# Designing an antibody Fv against a PadR family transcriptional regulator

Target sequence: MRGAGPLAVLKILQEREMYGYELAEALDRRSGGVLTLGHTSLYPLLYNLEAKGLITHRSTRVANGRRRKYYGLTSDGRDWLEENEAEWAELVAAMARLGLST

Starting Fv, with chains H: (heavy) and L: (light) numbered sequentially: VH: QVQLQESGPGLVKPSQTLSLTCSFSGFSLDDDDDGVGWIRQPSGKGLEWLAHIDSDDDKYYNPSLKSRLTISKDTSKNQVSLKITSVTAADTAVYFCAREIVDPEKIADWGQGTLVTVSS VL: DIQMTQSTSSLSASVGDRVTITCRASQDIYKHLSWYQQKPGKAVKLLIYYASWLQSGVPSRFSGSGSGTDYTLTISSLQQEDFATYFCLQTQSYPSTFGQGTKLEIK

In silico complex, binder last:
């Protein structure tokens, strides 16, 4: 599914900020392996979402003293997610009416 | 293209201060994704991580060398320096500088290393 | 400090062999583990990061796996240029620490 990547990433980040490794693992686990993004796909997507102002990052120290780069939604990102989630729900309902359940 | 080059004195006498410079190109330390670290390897032995400096001028040192280490940067020259005070023969090693990336965490690019010998 | 142990210091193999090199951490490092290749006179080369992610430009015969405390590097079909020393590195905590290295030699 083209275009599903942005919606999935923003949906996962709705819960909390995550660094890149966490995001990759959460996306894979929660999609049942359907939306697995490797390094060469995930980081270009994150760059593009940040360039659009839908996510931002911050660098911080975690408990073990390492610096990590955490991504989170902006207010524009939350708005985009709400609109696109509604459009997705409409699409899913339409596909179900055509006989493509679930 | 990322490149790093170490320069140092070659030979240092015991009790003196060892000074090393890393000159690099293809990235800069004014980007919060990048840092520079120092690693050393005594002859026939493993690798030992020494120190790291990032774009925010945050510095990290291997505690096994305690306060003997000082790392600094000159962002305008794309250089990072390491000093080791009060050297002994145990400090004889090949010294590497390397680009350390914050996200994802990796030591992405290494210099070729420079040998420093501590001898009377 | 987190200790990294590579139990095999030297390994002999032939071109075409499948080779596995192991690395064990003294505590969970949550896949913050990378693998490096060292040859005399050459810059050290990153192969694998985050336990299993292949660095750009590294041949696909290299792969990594593991979680928790136990990690492996695999070379699926050994080539002449793969004879080198291999190090693991943990970056979960400062100071970053290397394994002792595994030297891969021609049988």
């Amino acid at each position: 599914m083209r275009g599903a990547g942005p919606l999935a990433v923003l949906k996962i980040l709705q819960e909390r900020e995550m660094y890149g490794y966490e995001l990759a693992e959460a996306l894979d686990r929660r999609s049942g392996g359907v939306l697995t993004l490797g390094h060469t796909s995930l980081y270009p997507l994150l760059y593009n979402l940040e360039a659009k102002g839908l996510i931002t990052h911050r660098s911080t120290r975690v408990a073990n003293g390492r610096r990590r780069k955490y991504y989170g939604l902006t207010s524009d990102g939350r708005d985009w997610l709400e609109e696109n989630e509604a459009e997705w729900a409409e699409l899913v309902a339409a596909m179900a009416r055509l006989g493509l359940s679930t | 293209q990322v490149q790093l080059q170490e320069s140092g004195p070659g030979l240092v006498k015991p009790s003196q201060t060892l000074s090393l410079t890393c000159s690099f190109s293809g990235f800069s330390l004014d980007d919060d994704d990048d840092g520079v670290g120092w690693i050393r390897q005594p002859s026939g032995k493993g690798l030992e991580w020494l120190a790291h400096i990032d774009s925010d001028d945050d510095k990290y040192y291997n505690p096994s060398l305690k306060s003997r280490l000082t790392i600094s940067k000159d962002t305008s020259k794309n250089q990072v320096s390491l000093k080791i005070t009060s050297v002994t023969a145990a400090d004889t090693a090949v010294y590497f500088c390397a680009r350390e990336i914050v996200d994802p965490e990796k030591i992405a690019d290494w210099g070729q290393g420079t040998l420093v010998t501590v001898s009377s | 400090d987190i200790q990294m142990t590579q139990s095999t210091s030297s390994l002999s193999a032939s071109v075409g062999d499948r080779v596995t090199i192991t690395c064990r951490a003294s505590q969970d490092i949550y896949k913050h583990l990378s693998w490096y290749q060292q040859k005399p006179g050459k810059a050290v080369k990153l192969l694998i990061y985050y336990a299993s992610w292949l660095q750009s430009g590294v041949p696909s015969r290299f792969s990594g796996s593991g979680s928790g405390t136990d990690y492996t590097l695999t070379i699926s079909s050994l080539q002449q240029e793969d004879f080198a020393t291999y190090f693991c590195l943990q970056t979960q905590s400062y100071p970053s620490t290397f394994g002792q290295g595994t030297k891969l030699e021609i049988k």

All structures and binding effects here are computed predictions, not experimental findings.

## The heavy-chain loops and their light-chain neighbours

Following H:Y60E and H:D103W, how does the binder compare with the starting design, our first template?

It is predicted to bind comparably, so the template stays. In CDR-H2, H:Glu60 replaces a hydrogen bond and packing against target Arg61 with a salt bridge. In CDR-H3, H:Trp103 loses hydrogen bonds to target Tyr43 and Tyr71 but adds packing against Gly20, Tyr21 and Leu42. These exchanges may cancel.

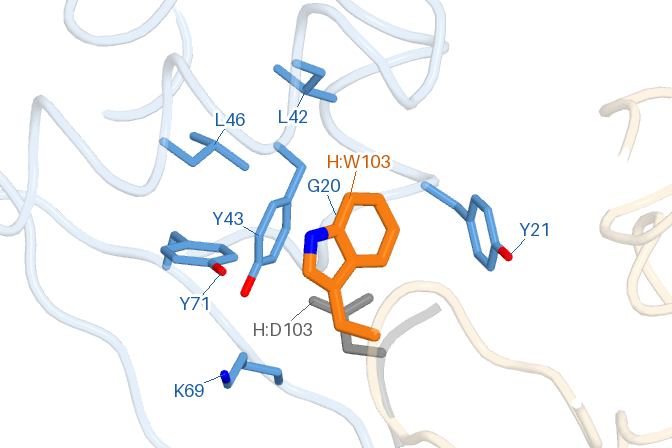
H:D103W, with the old side chain gray, the new one orange, and target residues including Tyr21, Tyr43 and Lys69 blue. Only one of the repeated predictions is pictured each time, with dashes for its possible hydrogen bonds; the description keeps to bonds found in a majority of the models.

How does predicted affinity change with H:D56N and H:D103Y?

It falls sharply, and no reliable pose emerges. The edits remove the charge that pairs H:Asp56 with target Arg67 and put a bulky ring beside target Tyr43 and Lys69. Either could be responsible.

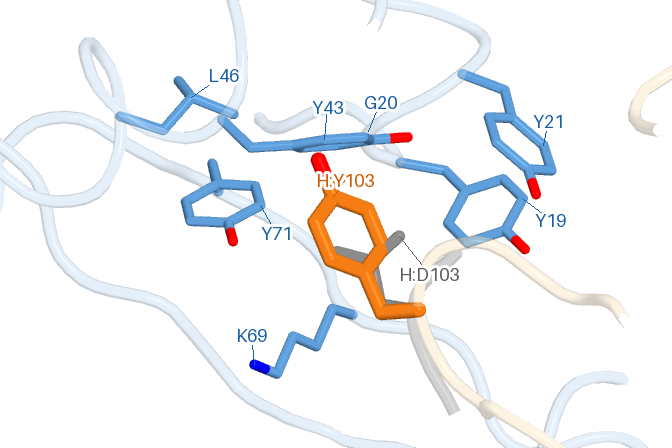
H:D103Y among target Tyr21, Tyr43, Lys69 and Tyr71.

Would you expect L:Y50K, in CDR-L2, to destabilise the complex?

Yes, the predicted loss is large, and the binder cannot be placed confidently. L:Tyr50 lies against target Tyr21 and Glu25 and hydrogen-bonds to the latter. Lysine could in principle pair with Glu25, but charge apparently cannot replace the ring and its hydroxyl.

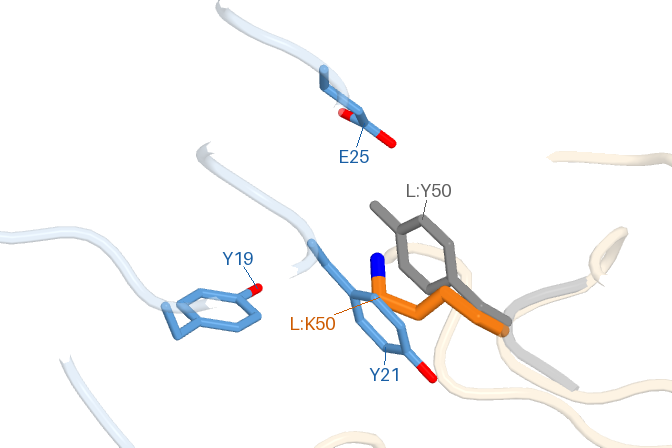
L:Y50K laid onto the template's pose, near target Tyr19, Tyr21 and Glu25.

After H:E105W and L:Q92T, how does binding compare with the template's?

It is predicted to be far worse, with no dependable pose. In the template, H:Glu105 forms salt bridges with target Arg66 and Arg68, and L:Gln92 in CDR-L3 hydrogen-bonds to Arg68. Depriving these arginines of partners is a plausible cause, though neither edit is isolated.

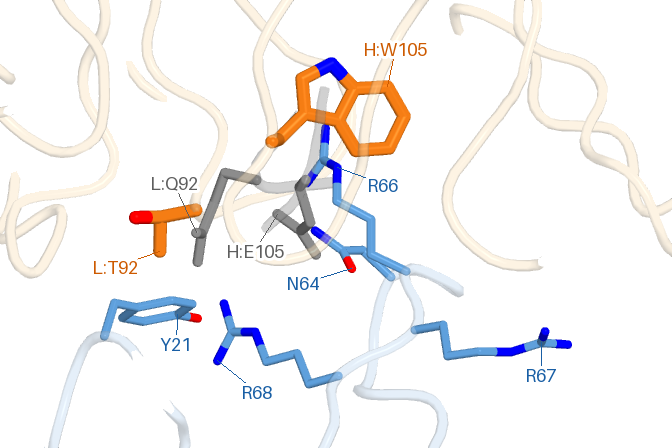
H:E105W and L:Q92T near target Arg66 and Arg68.

What happens to predicted affinity with H:D103S and the framework edit L:Y49N?

It holds steady, and the template is kept. The small H:Ser103 still touches target Lys69 but loses its hydrogen bonds to Tyr43 and Tyr71. L:Asn49 bonds to target Tyr21, whereas the tyrosine reached His39. Either the lost contacts are dispensable or the new bond compensates.

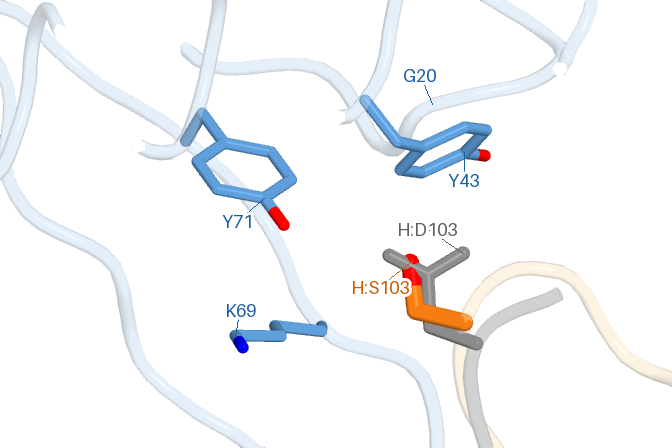
H:D103S beside target Tyr43, Lys69 and Tyr71.

## CDR-H3 against target Tyr21 and Tyr43

Is H:P104E likely to destabilise the complex?

No, the modelled complex is stabilised, and this design becomes the template. H:Pro104 rests against target Tyr21 and Tyr43. Glutamate keeps the Tyr43 contact and hydrogen-bonds to Tyr21 through its backbone, while L:Trp53 gains packing against target Gly38 and Leu42. Proline has no backbone NH, so the benefit may come from the backbone rather than the charge.

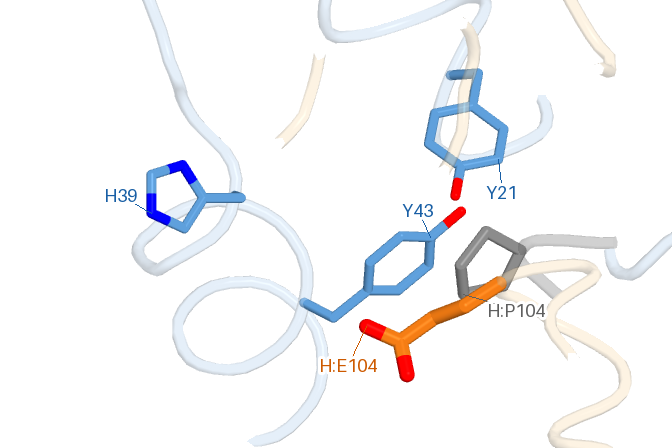
H:P104E with target Tyr21, His39 and Tyr43.

With H:E104K and L:S93G, how does the binder compare with this template?

It is predicted to bind far worse. H:Lys104 keeps the glutamate's contacts, and L:Gly93, like the serine, only grazes target Asn64. However, neighbouring H:Asp103 loses its hold on target Tyr43 and Tyr71. Positive charge may suit this basic surface poorly, or glycine may loosen CDR-L3.

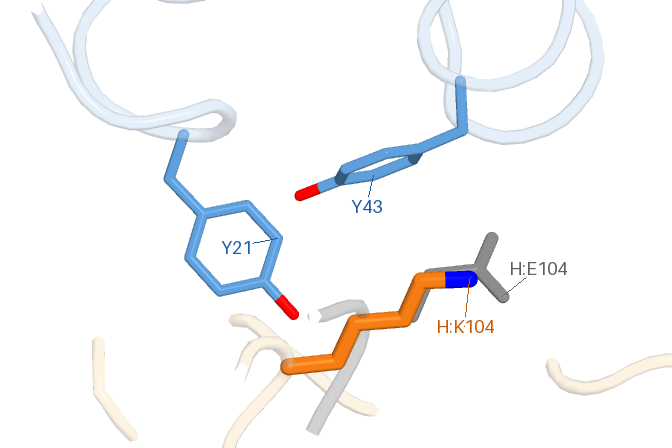
H:E104K beside target Tyr21 and Tyr43.

## Around the target's strands and helices

How does predicted affinity respond to H:D32S, in CDR-H1?

It is about the same, so the edit is not kept. H:Asp32 has a hydrogen bond to target His57 and a salt bridge to Lys69, while serine makes no lasting contact. Those interactions seem to contribute little.

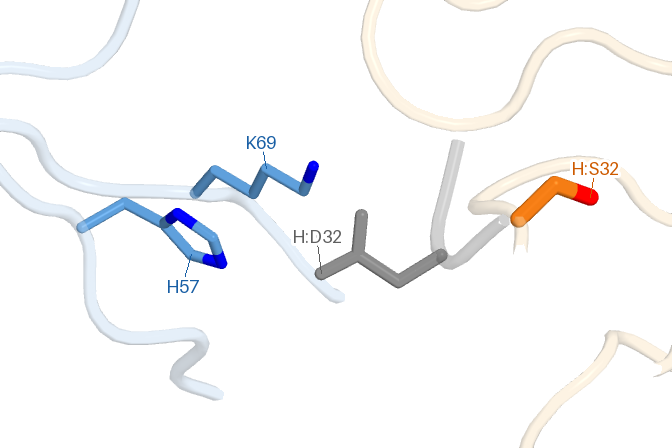
H:D32S near target His57 and Lys69.

Would you expect L:W53K with L:Y94L to destabilise the complex?

Yes, the prediction is far worse and offers no trustworthy pose. In CDR-L2, L:Trp53 spreads across target Tyr21, Ala24, Gly38, His39 and Leu42, a patch that a slender, charged lysine probably covers poorly. L:Tyr94 lies against target Arg66, and this round alone cannot separate the edits.

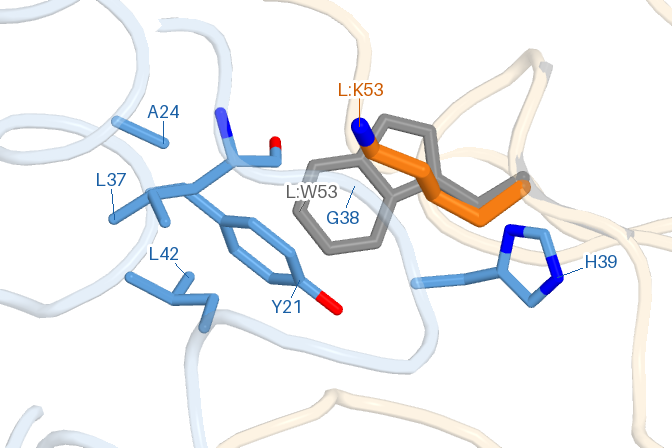
L:W53K laid onto the template's pose, near target Tyr21, His39 and Leu42.

Following H:Y60T with L:Y94L, how does binding compare with the template's?

It is predicted to be better, and both edits enter the template. H:Thr60 only brushes target Arg61, giving up the tyrosine's hydrogen bond. L:Leu94 keeps the contact with target Arg66, adds Gly65 and forms a backbone-to-backbone hydrogen bond with Asn64. Neither edit earns sole credit, but leucine's acceptance here points to L:W53K as the previous round's problem.

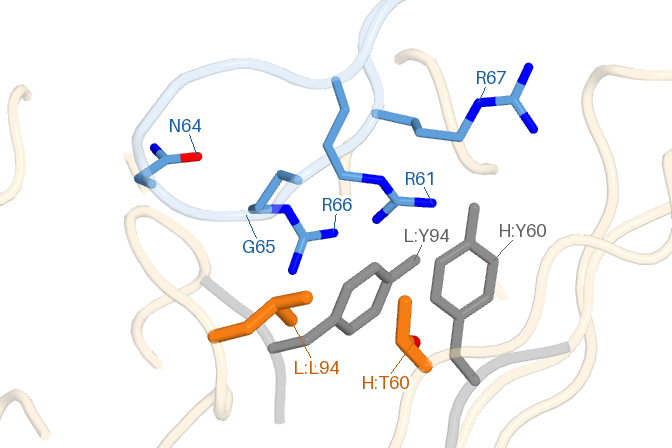
L:Y94L and H:Y60T with target Arg61, Asn64, Gly65 and Arg66.

What does L:L94Q do to predicted affinity?

It changes little, and leucine stays. Glutamine loses packing against target Arg66 but retains the Gly65 contact and the backbone bond to Asn64, which needs no particular side chain.

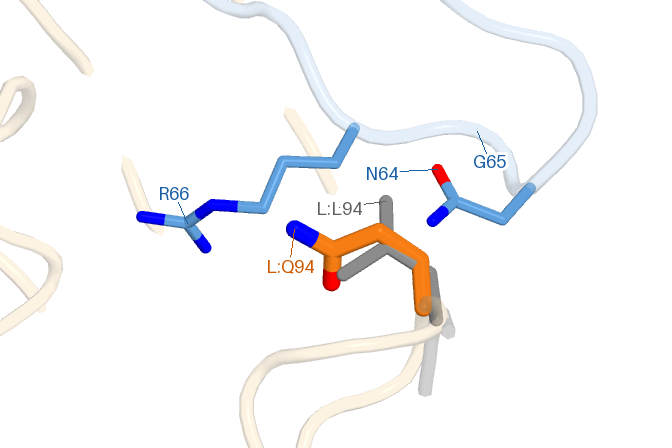
L:L94Q beside target Asn64, Gly65 and Arg66.

Are L:Y50K and L:W53L together likely to destabilise the complex?

Yes, predicted stability drops steeply, leaving the pose uncertain. Both CDR-L2 rings that cover target Tyr21 are gone. Since L:Y50K was already damaging alone, this says little about L:Leu53.

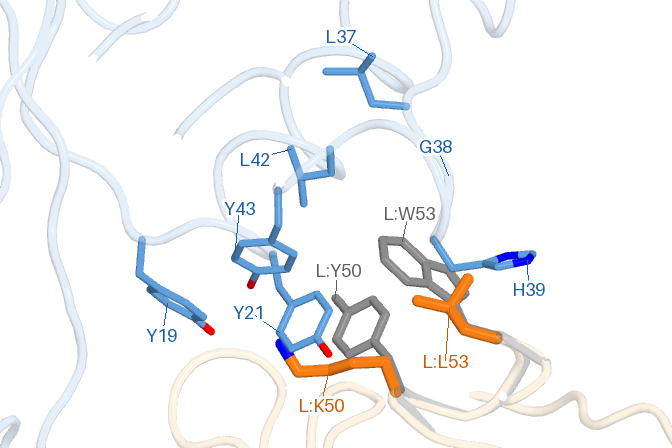
L:W53L and L:Y50K laid onto the template's pose, near target Tyr21, His39 and Leu42.

How does a binder carrying H:D103T and the CDR-L1 edit L:K31E compare with the template?

Its predicted binding is far weaker. H:Thr103 keeps only packing against target Lys69, losing that salt bridge and the bonds to Tyr43 and Tyr71. Reversing the charge of L:Lys31 breaks its salt bridge with target Glu25, and L:Tyr50 loses Glu25 too. Repulsion from Glu25 is plausible, though both edits may contribute.

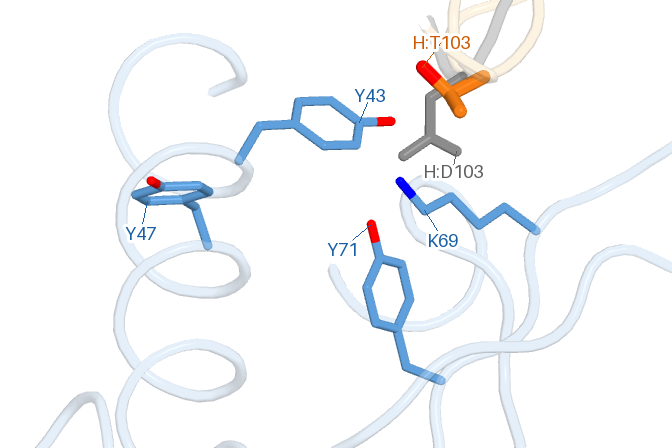
H:D103T among target Tyr43, Tyr47, Lys69 and Tyr71.

## CDR-H1 and CDR-L3 along the basic strands

How does predicted affinity change with H:G35E and L:Q92Y?

It rises, and both edits join the template. L:Tyr92 keeps a backbone hydrogen bond to target Asn64 and adds one to Arg68. H:Glu35 just reaches target Arg67, where glycine had no steady contact. Elsewhere, H:Asp32 and H:Thr60 gain hydrogen bonds to target Ser59 and Arg61, respectively. The extra bonds or the added negative charge could explain the gain.

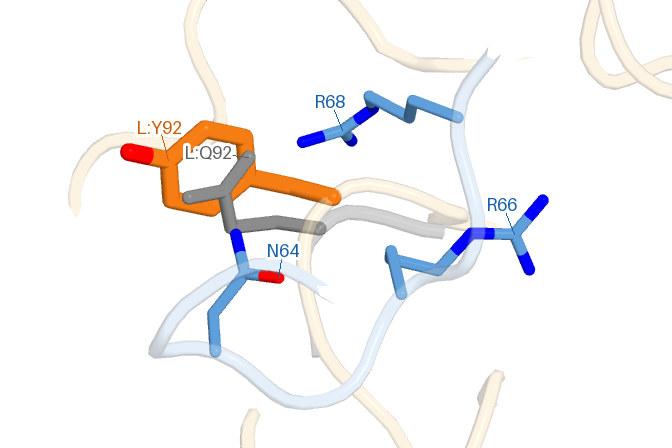
L:Q92Y with target Asn64, Arg66 and Arg68.

Would you expect H:D32E and L:L94Y to destabilise the complex?

No, predicted stability is about the same, and the template stands. H:Glu32 holds target His57 but loses Ser59 and Lys69, while L:Tyr94 preserves the backbone bond to target Asn64. H:Glu35 gains a salt bridge to target Arg67 as H:Glu100 loses one to Arg66, perhaps an even trade.

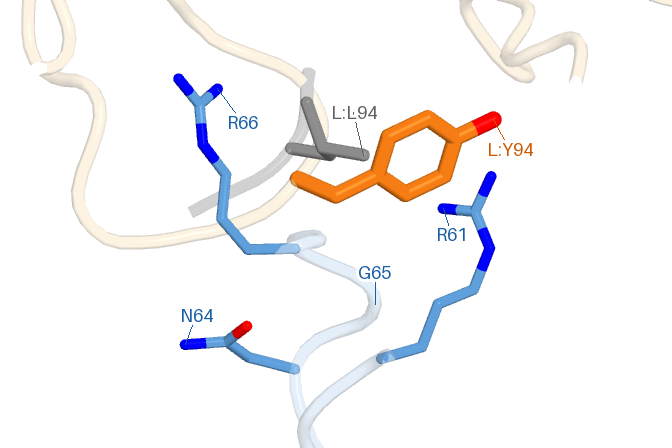
L:L94Y near target Asn64, Gly65 and Arg66.

## What this target wants from a binder

The best design carries H:G35E, H:Y60T, H:P104E, L:Q92Y and L:Y94L. It is predicted to bind far better than the start, with moderate confidence in its modelled interface.

Its sequence: VH: QVQLQESGPGLVKPSQTLSLTCSFSGFSLDDDDDEVGWIRQPSGKGLEWLAHIDSDDDKTYNPSLKSRLTISKDTSKNQVSLKITSVTAADTAVYFCAREIVDEEKIADWGQGTLVTVSS VL: DIQMTQSTSSLSASVGDRVTITCRASQDIYKHLSWYQQKPGKAVKLLIYYASWLQSGVPSRFSGSGSGTDYTLTISSLQQEDFATYFCLQTYSLPSTFGQGTKLEIK

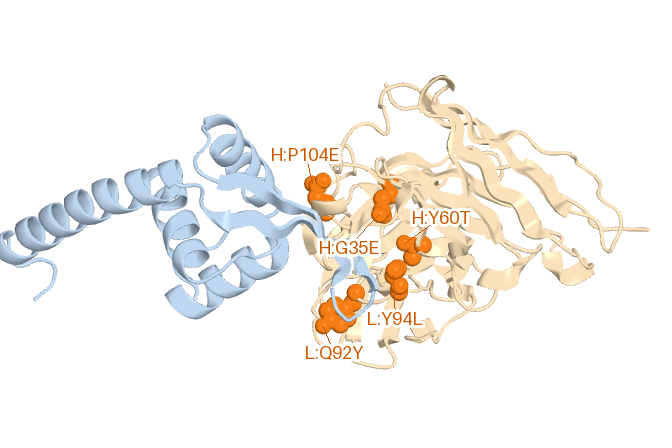
The whole final complex, with the target pale blue, the binder pale orange and side chains that differ from the start as orange spheres.

The predictions favour acidic side chains facing the target's basic strands: H:Asp54, H:Asp56 and H:Asp58 at Arg67, H:Glu100 at Arg66, H:Glu105 at Arg68, and H:Asp33 and H:Asp103 at Lys69. On the target's helical side, they favour aromatic L:Tyr50 and L:Trp53 around Tyr21, and positive L:Lys31 opposite Glu25.

Backbone hydrogen bonds from H:Glu104, L:Tyr92 and L:Leu94 accompany the predicted gains, while positions H:32 and L:94 accept varied side chains.

The clearest things to avoid are lysine at L:50 and proline at H:104. Paired edits also argue, less firmly, against replacing L:Trp53, making L:31 acidic, or removing the acids at H:56 and H:105.